# Side-chain swaps in a nanobody directed at YusO

An aspartate on a loop stands out in the otherwise arginine-rich, mostly helical site that this nanobody is modelled to occupy on YusO, a putative HTH-type transcriptional regulator from Streptomyces.

Target sequence: MTAPDADGLLAEQLLRLTRRVHRIQKHHLLQSGLDITPAQSRLLRTLTHYDAPPRMADLAERLEVVPRAVTTLVDGLEASGRVRRVPDPTNRRVIRIEVTDEGRKVLEELHRARRSAAEEILSPLSDGQREILGGLLDTLVDGPPGAERAC

Starting nanobody sequence: QVQLVESGGGLVQAGGSLRLSCAASGFTASSYNMAWFRRAPGKEREFVAAITGVEDMKFYTDSVKGRFTISRDHAKNTVSLQMNSLRPEDTAVYYCAAARDSSLAFSEEDFDYWGQGTRVTVSA

Computed backbone of the complex, before any changes:
């Protein structure tokens, strides 16, 4: 079995790093004690991408799931006080979903846990190595002009 | 060194709109939490809006929700605040701020770098 070339090796290293990041983040989430599923966490974070509270249909489209799945996730988050249903100010028959103060506290804890996981991965690197890596990652993440950032 | 420069302030009548812009240099703005704060005459600076570096999560103070929109242009390394339906109480000096390592509480002390400010005056 021949070793992959330099480009193939680097691509495989990137994939392994991605898996390690995911595993450590999952571990930190489970240790957080927040009692939140990954799907609920994704919905809560998605709400922060809107300038005004979205409708259930907007969330279903953005998350690429059926409306019933959104209803189930919102019910769970509302039961734990992390979101609330509010009437649309111009059409009170329309219901929108808003992040609560408790939901914002959960988002902060999730954010902190994810940053702790990232620091764990980076811990073997010196400050100089982190600076070099940061420059390389900026190129990879921001991409060429016109590339859109994934959410 | 990190530098933040605001522009777009001015005088506008109530109900009008303004767009503030913050040009960032000396760092990759996409890695920082970016925020707008404002200081009304005789008051302390207060949080207005923020956009996070990693996930572009957006947060707004209650008094501006639905009227203000924060956005980021990664190619130009700028952050903007579109202000619609302006009210006289929105009159303030608006500051762009950046935090290298931040909580989502968006307290003034969480931000390491500040612009000089741009004045917004909303007349009745």
């Amino acid at each position: 079995m021949t070793a992959p070339d330099a480009d193939g090796l680097l691509a495989e290293q990137l994939l392994r790093l991605t898996r390690r990041v995911h595993r450590i983040q999952k571990h930190h989430l489970l240790q957080s004690g927040l009692d939140i599923t990954p799907a609920q966490s994704r919905l809560l974070r998605t709400l922060t991408h809107y300038d005004a509270p979205p409708r259930m249909a907007d969330l279903a489209e953005r998350l690429e799931v059926v409306p019933r799945a959104v209803t189930t996730l919102v019910d769970g988050l509302e039961a734990s006080g992390r979101v609330r249903r509010v009437p649309d100010p111009t059409n009170r028959r329309v219901i929108r979903i808003e992040v609560t103060d408790e939901g914002r506290k959960v988002l902060e804890e999730l954010h902190r846990a994810r940053r702790s996981a990232a620091e764990e991965i980076l811990s073997p690197l010196s400050d100089g190595q982190r600076e070099i890596l940061g420059g390389l990652l900026d190129t990879l993440v921001d991409g060429p002009p016109g590339a859109e950032r994934a959410c | 060194q990190v530098q933040l420069v605001e522009s777009g302030g001015g005088l506008v009548q109530a109900g009008g709109s303004l767009r503030l812009s913050c040009a960032a240099s000396g760092f990759t703005a996409s890695s920082y939490n970016m925020a707008w704060f404002r200081r009304a005459p005789g008051k302390e600076r207060e949080f207005v809006a923020a956009i996070t570096g990693v996930e572009d999560m957006k947060f707004y103070t209650d008094s501006v929700k639905g009227r203000f929109t924060i956005s980021r242009d990664h190619a130009k390394n700028t952050v903007s605040l579109q202000m619609n339906s302006l009210r006289p109480e929105d009159t303030a000096v608006y500051y762009c701020a950046a935090a290298r390592d931040s909580s989502l509480a968006f307290s003034e002390e969480d931000f390491d770098y500040w612009g000089q400010g741009t004045r917004v005056t909303v007349s009745a």

All structures and rankings here come from prediction, and none reflects a measured affinity. Residues are numbered sequentially along each chain, without an antibody numbering scheme.

In the starting model that aspartate, target D51, meets binder K58 in CDR2 and the framework residues Y60 and T69. Binder E55 forms salt bridges with target R45 and R114, and binder D101 pairs with target R115. Binder M57, F59 and L104 supply nonpolar packing. Each variant is built on and compared with the current lead, initially the starting design.

## A105->D

Binder A105, in CDR3, only grazes target R104 and E108. With aspartate here, predicted affinity decreases sharply, and the nanobody has no reliable placement. The carboxylate may be repelled by target E108, or may need more room than a methyl group.

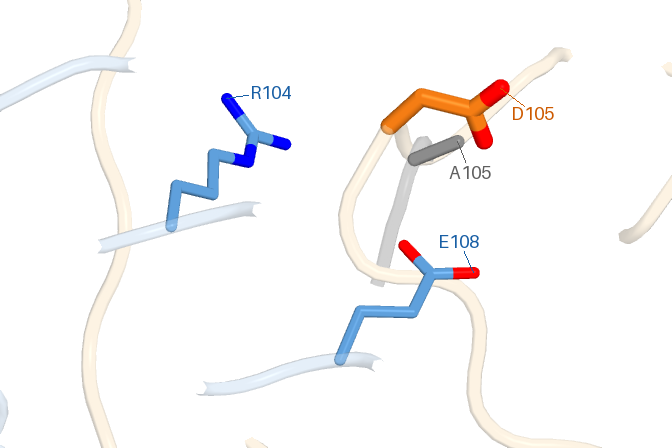
The A105->D swap beside target R104 and E108, with the old side chain in gray, the new one in orange and target residues in blue. Throughout, dashed lines are the polar contacts of just the one model drawn; only those that persist from model to model count as bonds in the text.

## M57->I

Binder M57, in CDR2, rests against target T48. The isoleucine variant ranks far worse and yields no trustworthy model of the complex. Both residues are hydrophobic, so shape is the likely problem: isoleucine branches next to the backbone and lacks the reach of methionine.

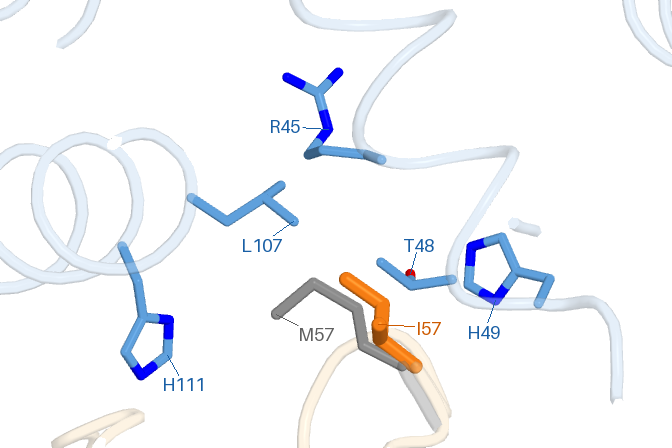
The M57->I swap with target R45, T48, H49, L107 and H111.

## M57->L

Leucine replaces the same binder methionine against target T48. Predicted binding is greatly reduced, and the docking is uncertain. Moving the branch one carbon outward does not help, which suggests that the fit depends on a slender, flexible chain.

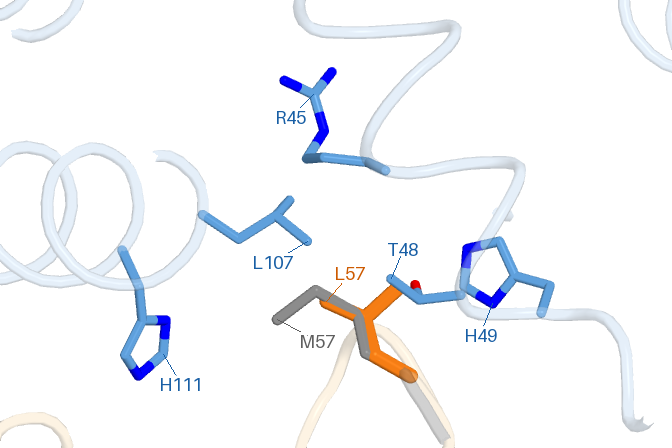
The M57->L swap with target R45, T48, H49, L107 and H111.

## K58->Q

Binder K58 shares a main-chain hydrogen bond with target T48 and forms a salt bridge with target D51. Glutamine is predicted to be strongly deleterious. No dependable complex emerges. Because glutamine could in principle keep the main-chain bond, loss of the positive charge facing D51 is the probable cause.

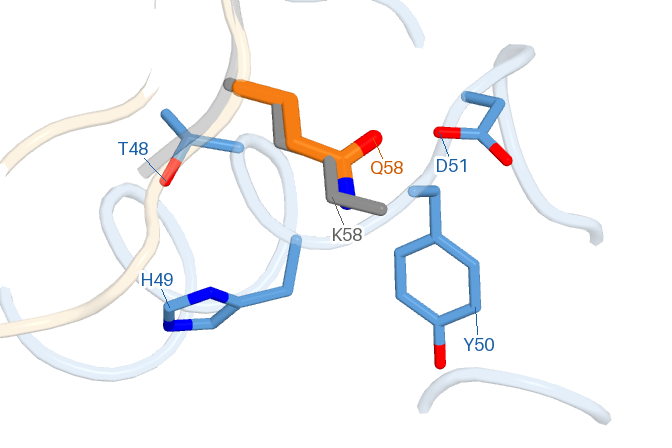
The K58->Q swap with target T48, H49, Y50 and D51.

## S103->H

Binder S103, in CDR3, makes marginal contact with target E108. Histidine at this position ranks far worse, leaving the binding mode unresolved. Its ring may be too large for the space between the binder loop and the target helix.

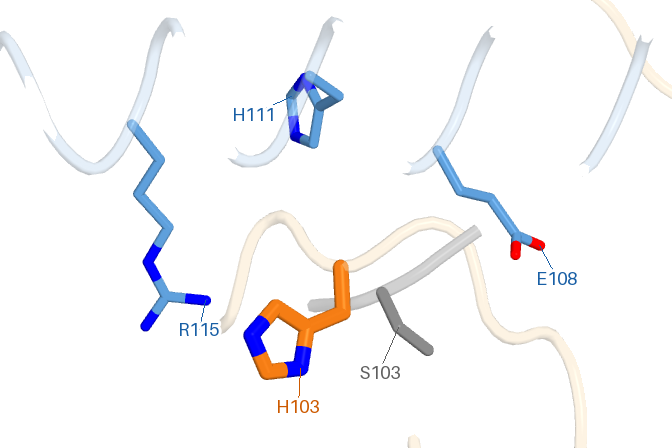
The S103->H swap with target E108, H111 and R115.

## S30->G

Binder S30 lies in CDR1 and has no persistent contact with the target. On the swap to glycine, predicted affinity increases, and this variant becomes the current lead. G30 has no persistent contact either, so the contacts do not explain the gain. The wider range of backbone angles open to glycine may let CDR1 settle more favorably.

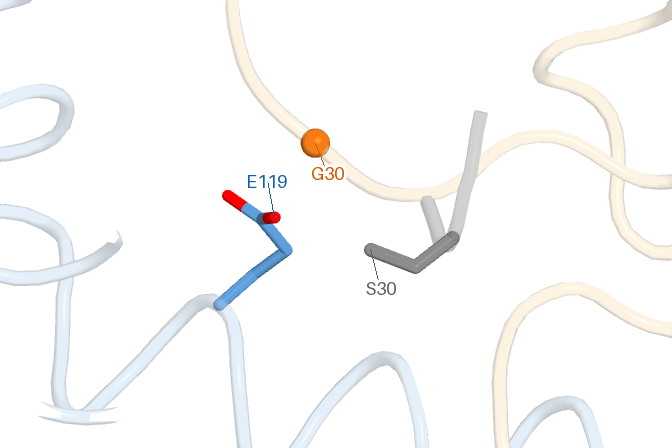
The S30->G swap with target E119.

## M57->R

In the current lead, which carries G30, binder M57 lies against both T48 and H111 of the target. Arginine causes a large decrease in predicted affinity, and the nanobody cannot be placed with confidence. Although long and flexible, arginine would put a charged group in a packing position near target R45, where burial and repulsion are both plausible costs.

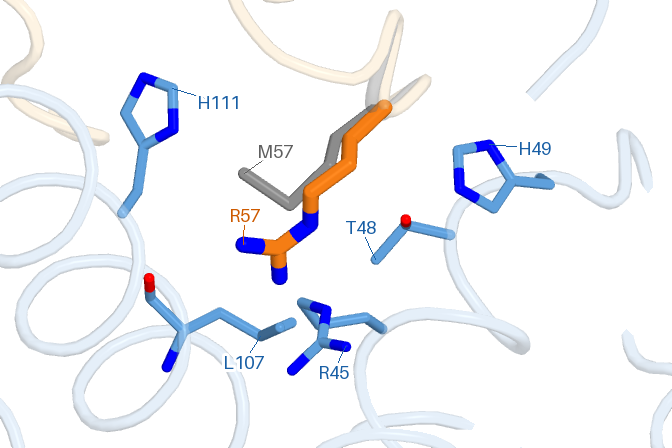
The M57->R swap with target R45, T48, H49, L107 and H111.

## S31->T

Binder S31, in CDR1, brushes target R115. The threonine variant ranks worse and is not carried forward. T31 holds no stable target contact, while binder D101 gains a hydrogen bond to target H111 and a backbone hydrogen bond to target R115. These changes do not account for the decline, but they show that added hydrogen bonds need not mean a better design.

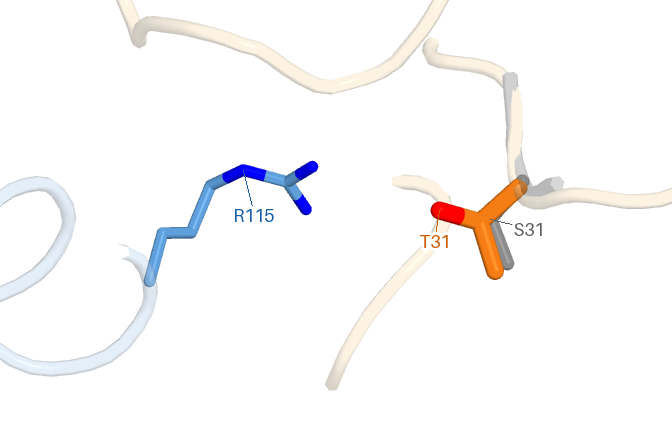
The S31->T swap with target R115.

## L104->H

Binder L104, in CDR3, nestles against target L107, E108 and H111, and its backbone hydrogen-bonds to target R104. With histidine, predicted binding is severely reduced. The model offers no credible arrangement of the two chains. A flat, polar ring is probably a poor substitute for an aliphatic group on this helix face.

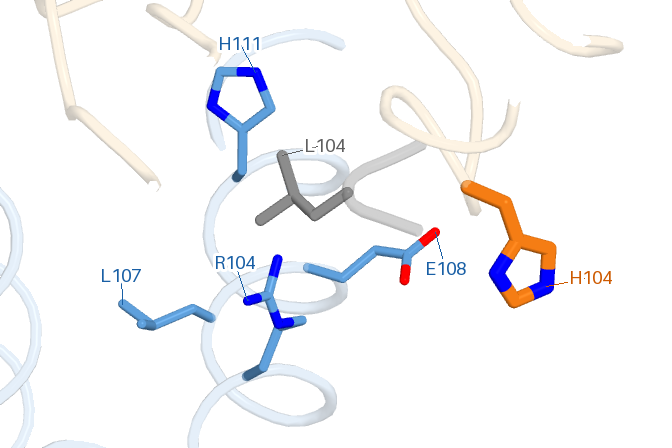
The binder L104->H swap with target R104, L107, E108 and H111.

## L104->F

Phenylalanine takes the place of the binder leucine that covers target L107, E108 and H111. This swap is predicted to be highly deleterious, with no well-defined complex. Hydrophobicity alone appears insufficient, and the two ring substitutions together suggest a space matched to the size and shape of leucine.

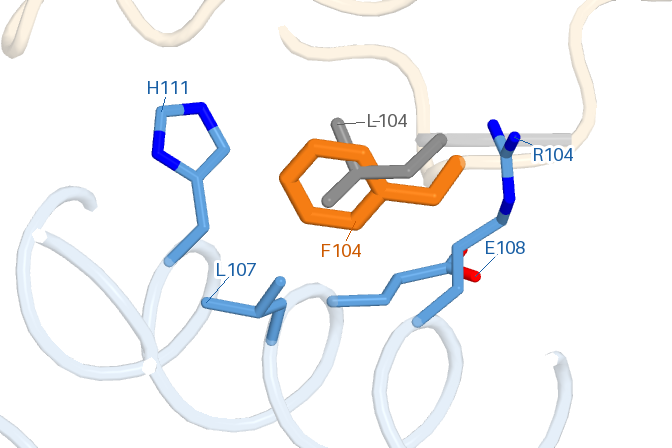
The binder L104->F swap with target R104, L107, E108 and H111.

## D56->F

In the current lead, binder D56 in CDR2 makes a backbone hydrogen bond to target H49. Predicted binding is greatly improved by phenylalanine, and the variant, now S30->G/D56->F, becomes the current lead.

F56 itself only skims H49, and the hydrogen bond is gone. Its neighbors, however, gain contacts: binder E55 hydrogen-bonds to target H111, and binder K58 lies against target H49. The benefit may therefore be indirect, with the exchange of a carboxylate for an aromatic ring helping CDR2 to seat itself.

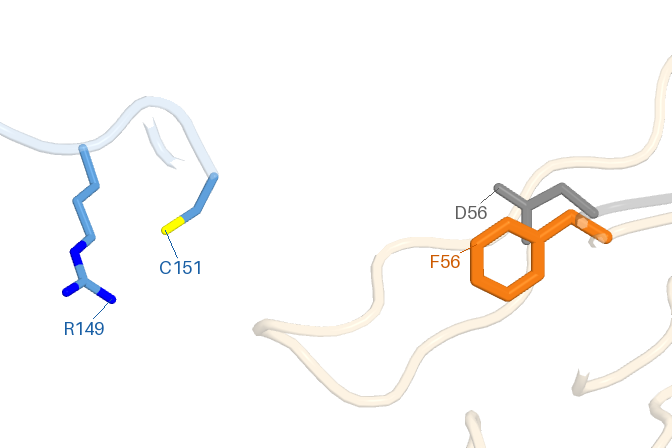
The D56->F swap with target R149 and C151.

## M57->S

Binder M57 still contacts target T48 and H111 alongside the new F56. Shortened to serine, it gives a variant that ranks far worse and has no reliable bound position. A small hydroxyl side chain presumably leaves empty the space that methionine fills.

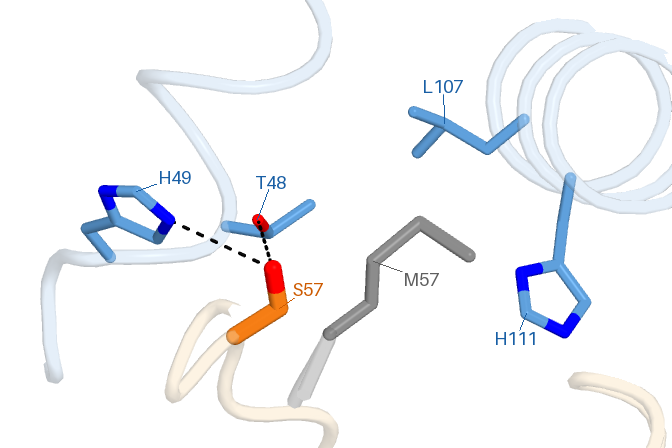
The M57->S swap with target T48, H49, L107 and H111.

## F56->Y

Tyrosine adds a hydroxyl to binder F56, which lightly touches target H49. Predicted binding is essentially unchanged, and the current lead keeps phenylalanine. Y56 makes only glancing contact with target H49 and R149. This tolerance fits a position at the rim of the interface, where either aromatic ring can serve.

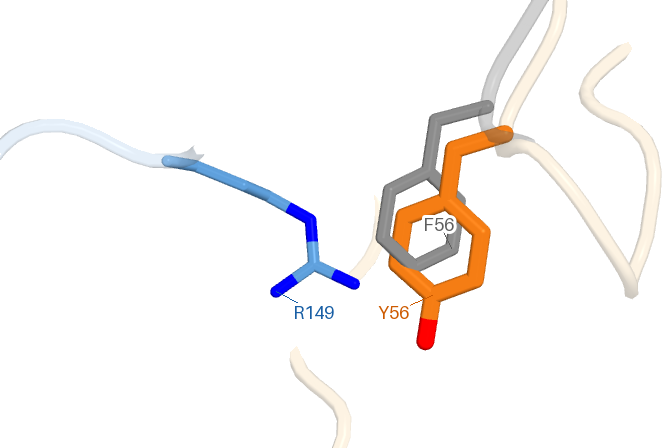
The F56->Y swap with target R149.

## K58->R

Binder K58 now combines its main-chain bond to target T48 and its salt bridge to target D51 with packing against target H49. Predicted affinity decreases with arginine, so lysine stays. R58 retains all these interactions and adds a hydrogen bond to the H49 backbone, leaving the loss unexplained by contacts. Taken with the larger penalty for glutamine, this suggests that charge matters and that the bulkier guanidinium group fits less comfortably.

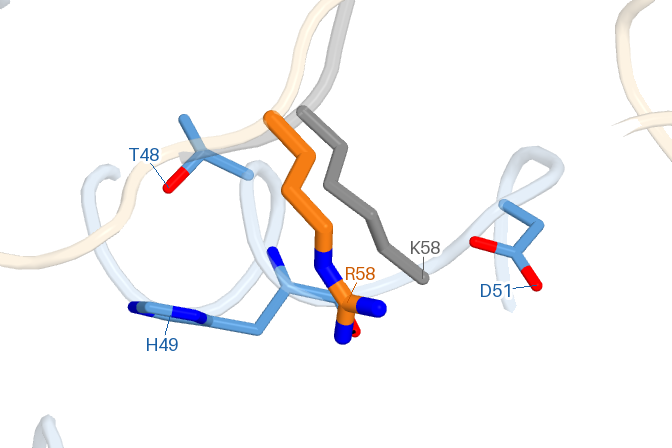
The K58->R swap with target T48, H49 and D51.

## M57->H

Histidine is placed where binder M57 meets target T48 and H111. Predicted binding is much reduced, and no convincing complex forms. The rigid, polar ring probably cannot follow the contour that methionine does. Branched, charged, small and aromatic replacements thus all point to a need for a flexible, unbranched, nonpolar chain.

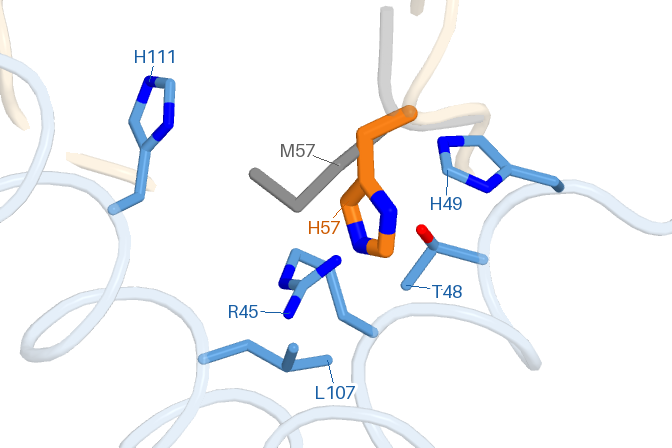
The M57->H swap with target R45, T48, H49, L107 and H111.

## F59->R

The ring of binder F59, in CDR2, leans on target T48 and R104. The arginine variant ranks far worse, with its orientation on the target undetermined. The swap likely sacrifices aromatic packing while bringing a positive charge up to target R104.

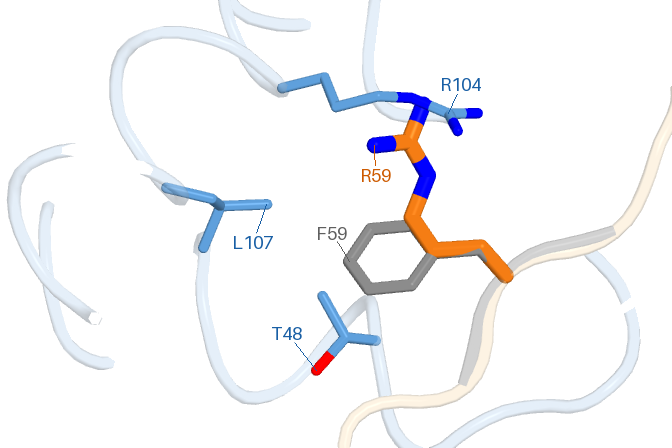
The F59->R swap with target T48, R104 and L107.

## V54->T

Binder V54, in CDR2, sits against target H111 and R115. Threonine, similar in shape but with a hydroxyl in place of a methyl, is predicted to be strongly deleterious and is not kept.

T54 makes only faint contact with those residues, and the disturbance spreads. Binder K58 loses its packing against target H49. Target R104 loses both its packing with binder F59 and its hydrogen bond to the backbone of binder L104, and the like charge of binder K65 comes close to it. A polar group at this small nonpolar contact appears to shift the whole nanobody.

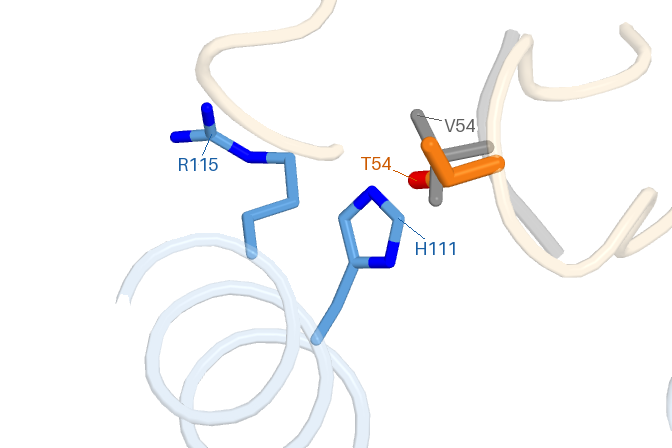
The V54->T swap with target H111 and R115.

## S30->G/D56->F and the preferences of the site

The best design overall carries S30->G/D56->F. It ranks far better than the starting nanobody, and its interface is predicted with confidence.

Final nanobody sequence: QVQLVESGGGLVQAGGSLRLSCAASGFTAGSYNMAWFRRAPGKEREFVAAITGVEFMKFYTDSVKGRFTISRDHAKNTVSLQMNSLRPEDTAVYYCAAARDSSLAFSEEDFDYWGQGTRVTVSA

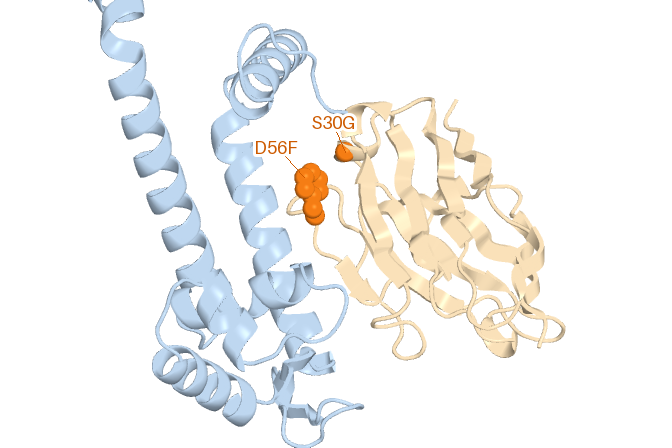
The whole final complex, with the target in pale blue, the binder in pale orange and the side chains that differ from the start as orange spheres.

The predictions favor an interface carried mainly by CDR2, with closely fitted nonpolar side chains. On the binder, these are a small aliphatic V54 against target H111 and R115, a flexible M57 against target T48 and H111, and an aromatic F59 against target T48 and R104. CDR3 adds the aliphatic L104 against target R104, L107 and E108.

Complementary charges surround this packing. Binder E55 pairs with target R45 and R114, and binder D101 with target R115, although no variant tests either acid. Target D51 is best served by lysine at binder position 58, and it also hydrogen-bonds with the binder framework at Y60, G66 and T69.

The predictions disfavor reshaping the packing residues or making them polar, removing the charge of binder K58, and placing histidine at binder position 103, aspartate at 105 or threonine at 31. They favor leaving the central contacts intact and adjusting positions that touch the target little or not at all, with glycine at binder position 30 and an aromatic ring in place of aspartate at 56.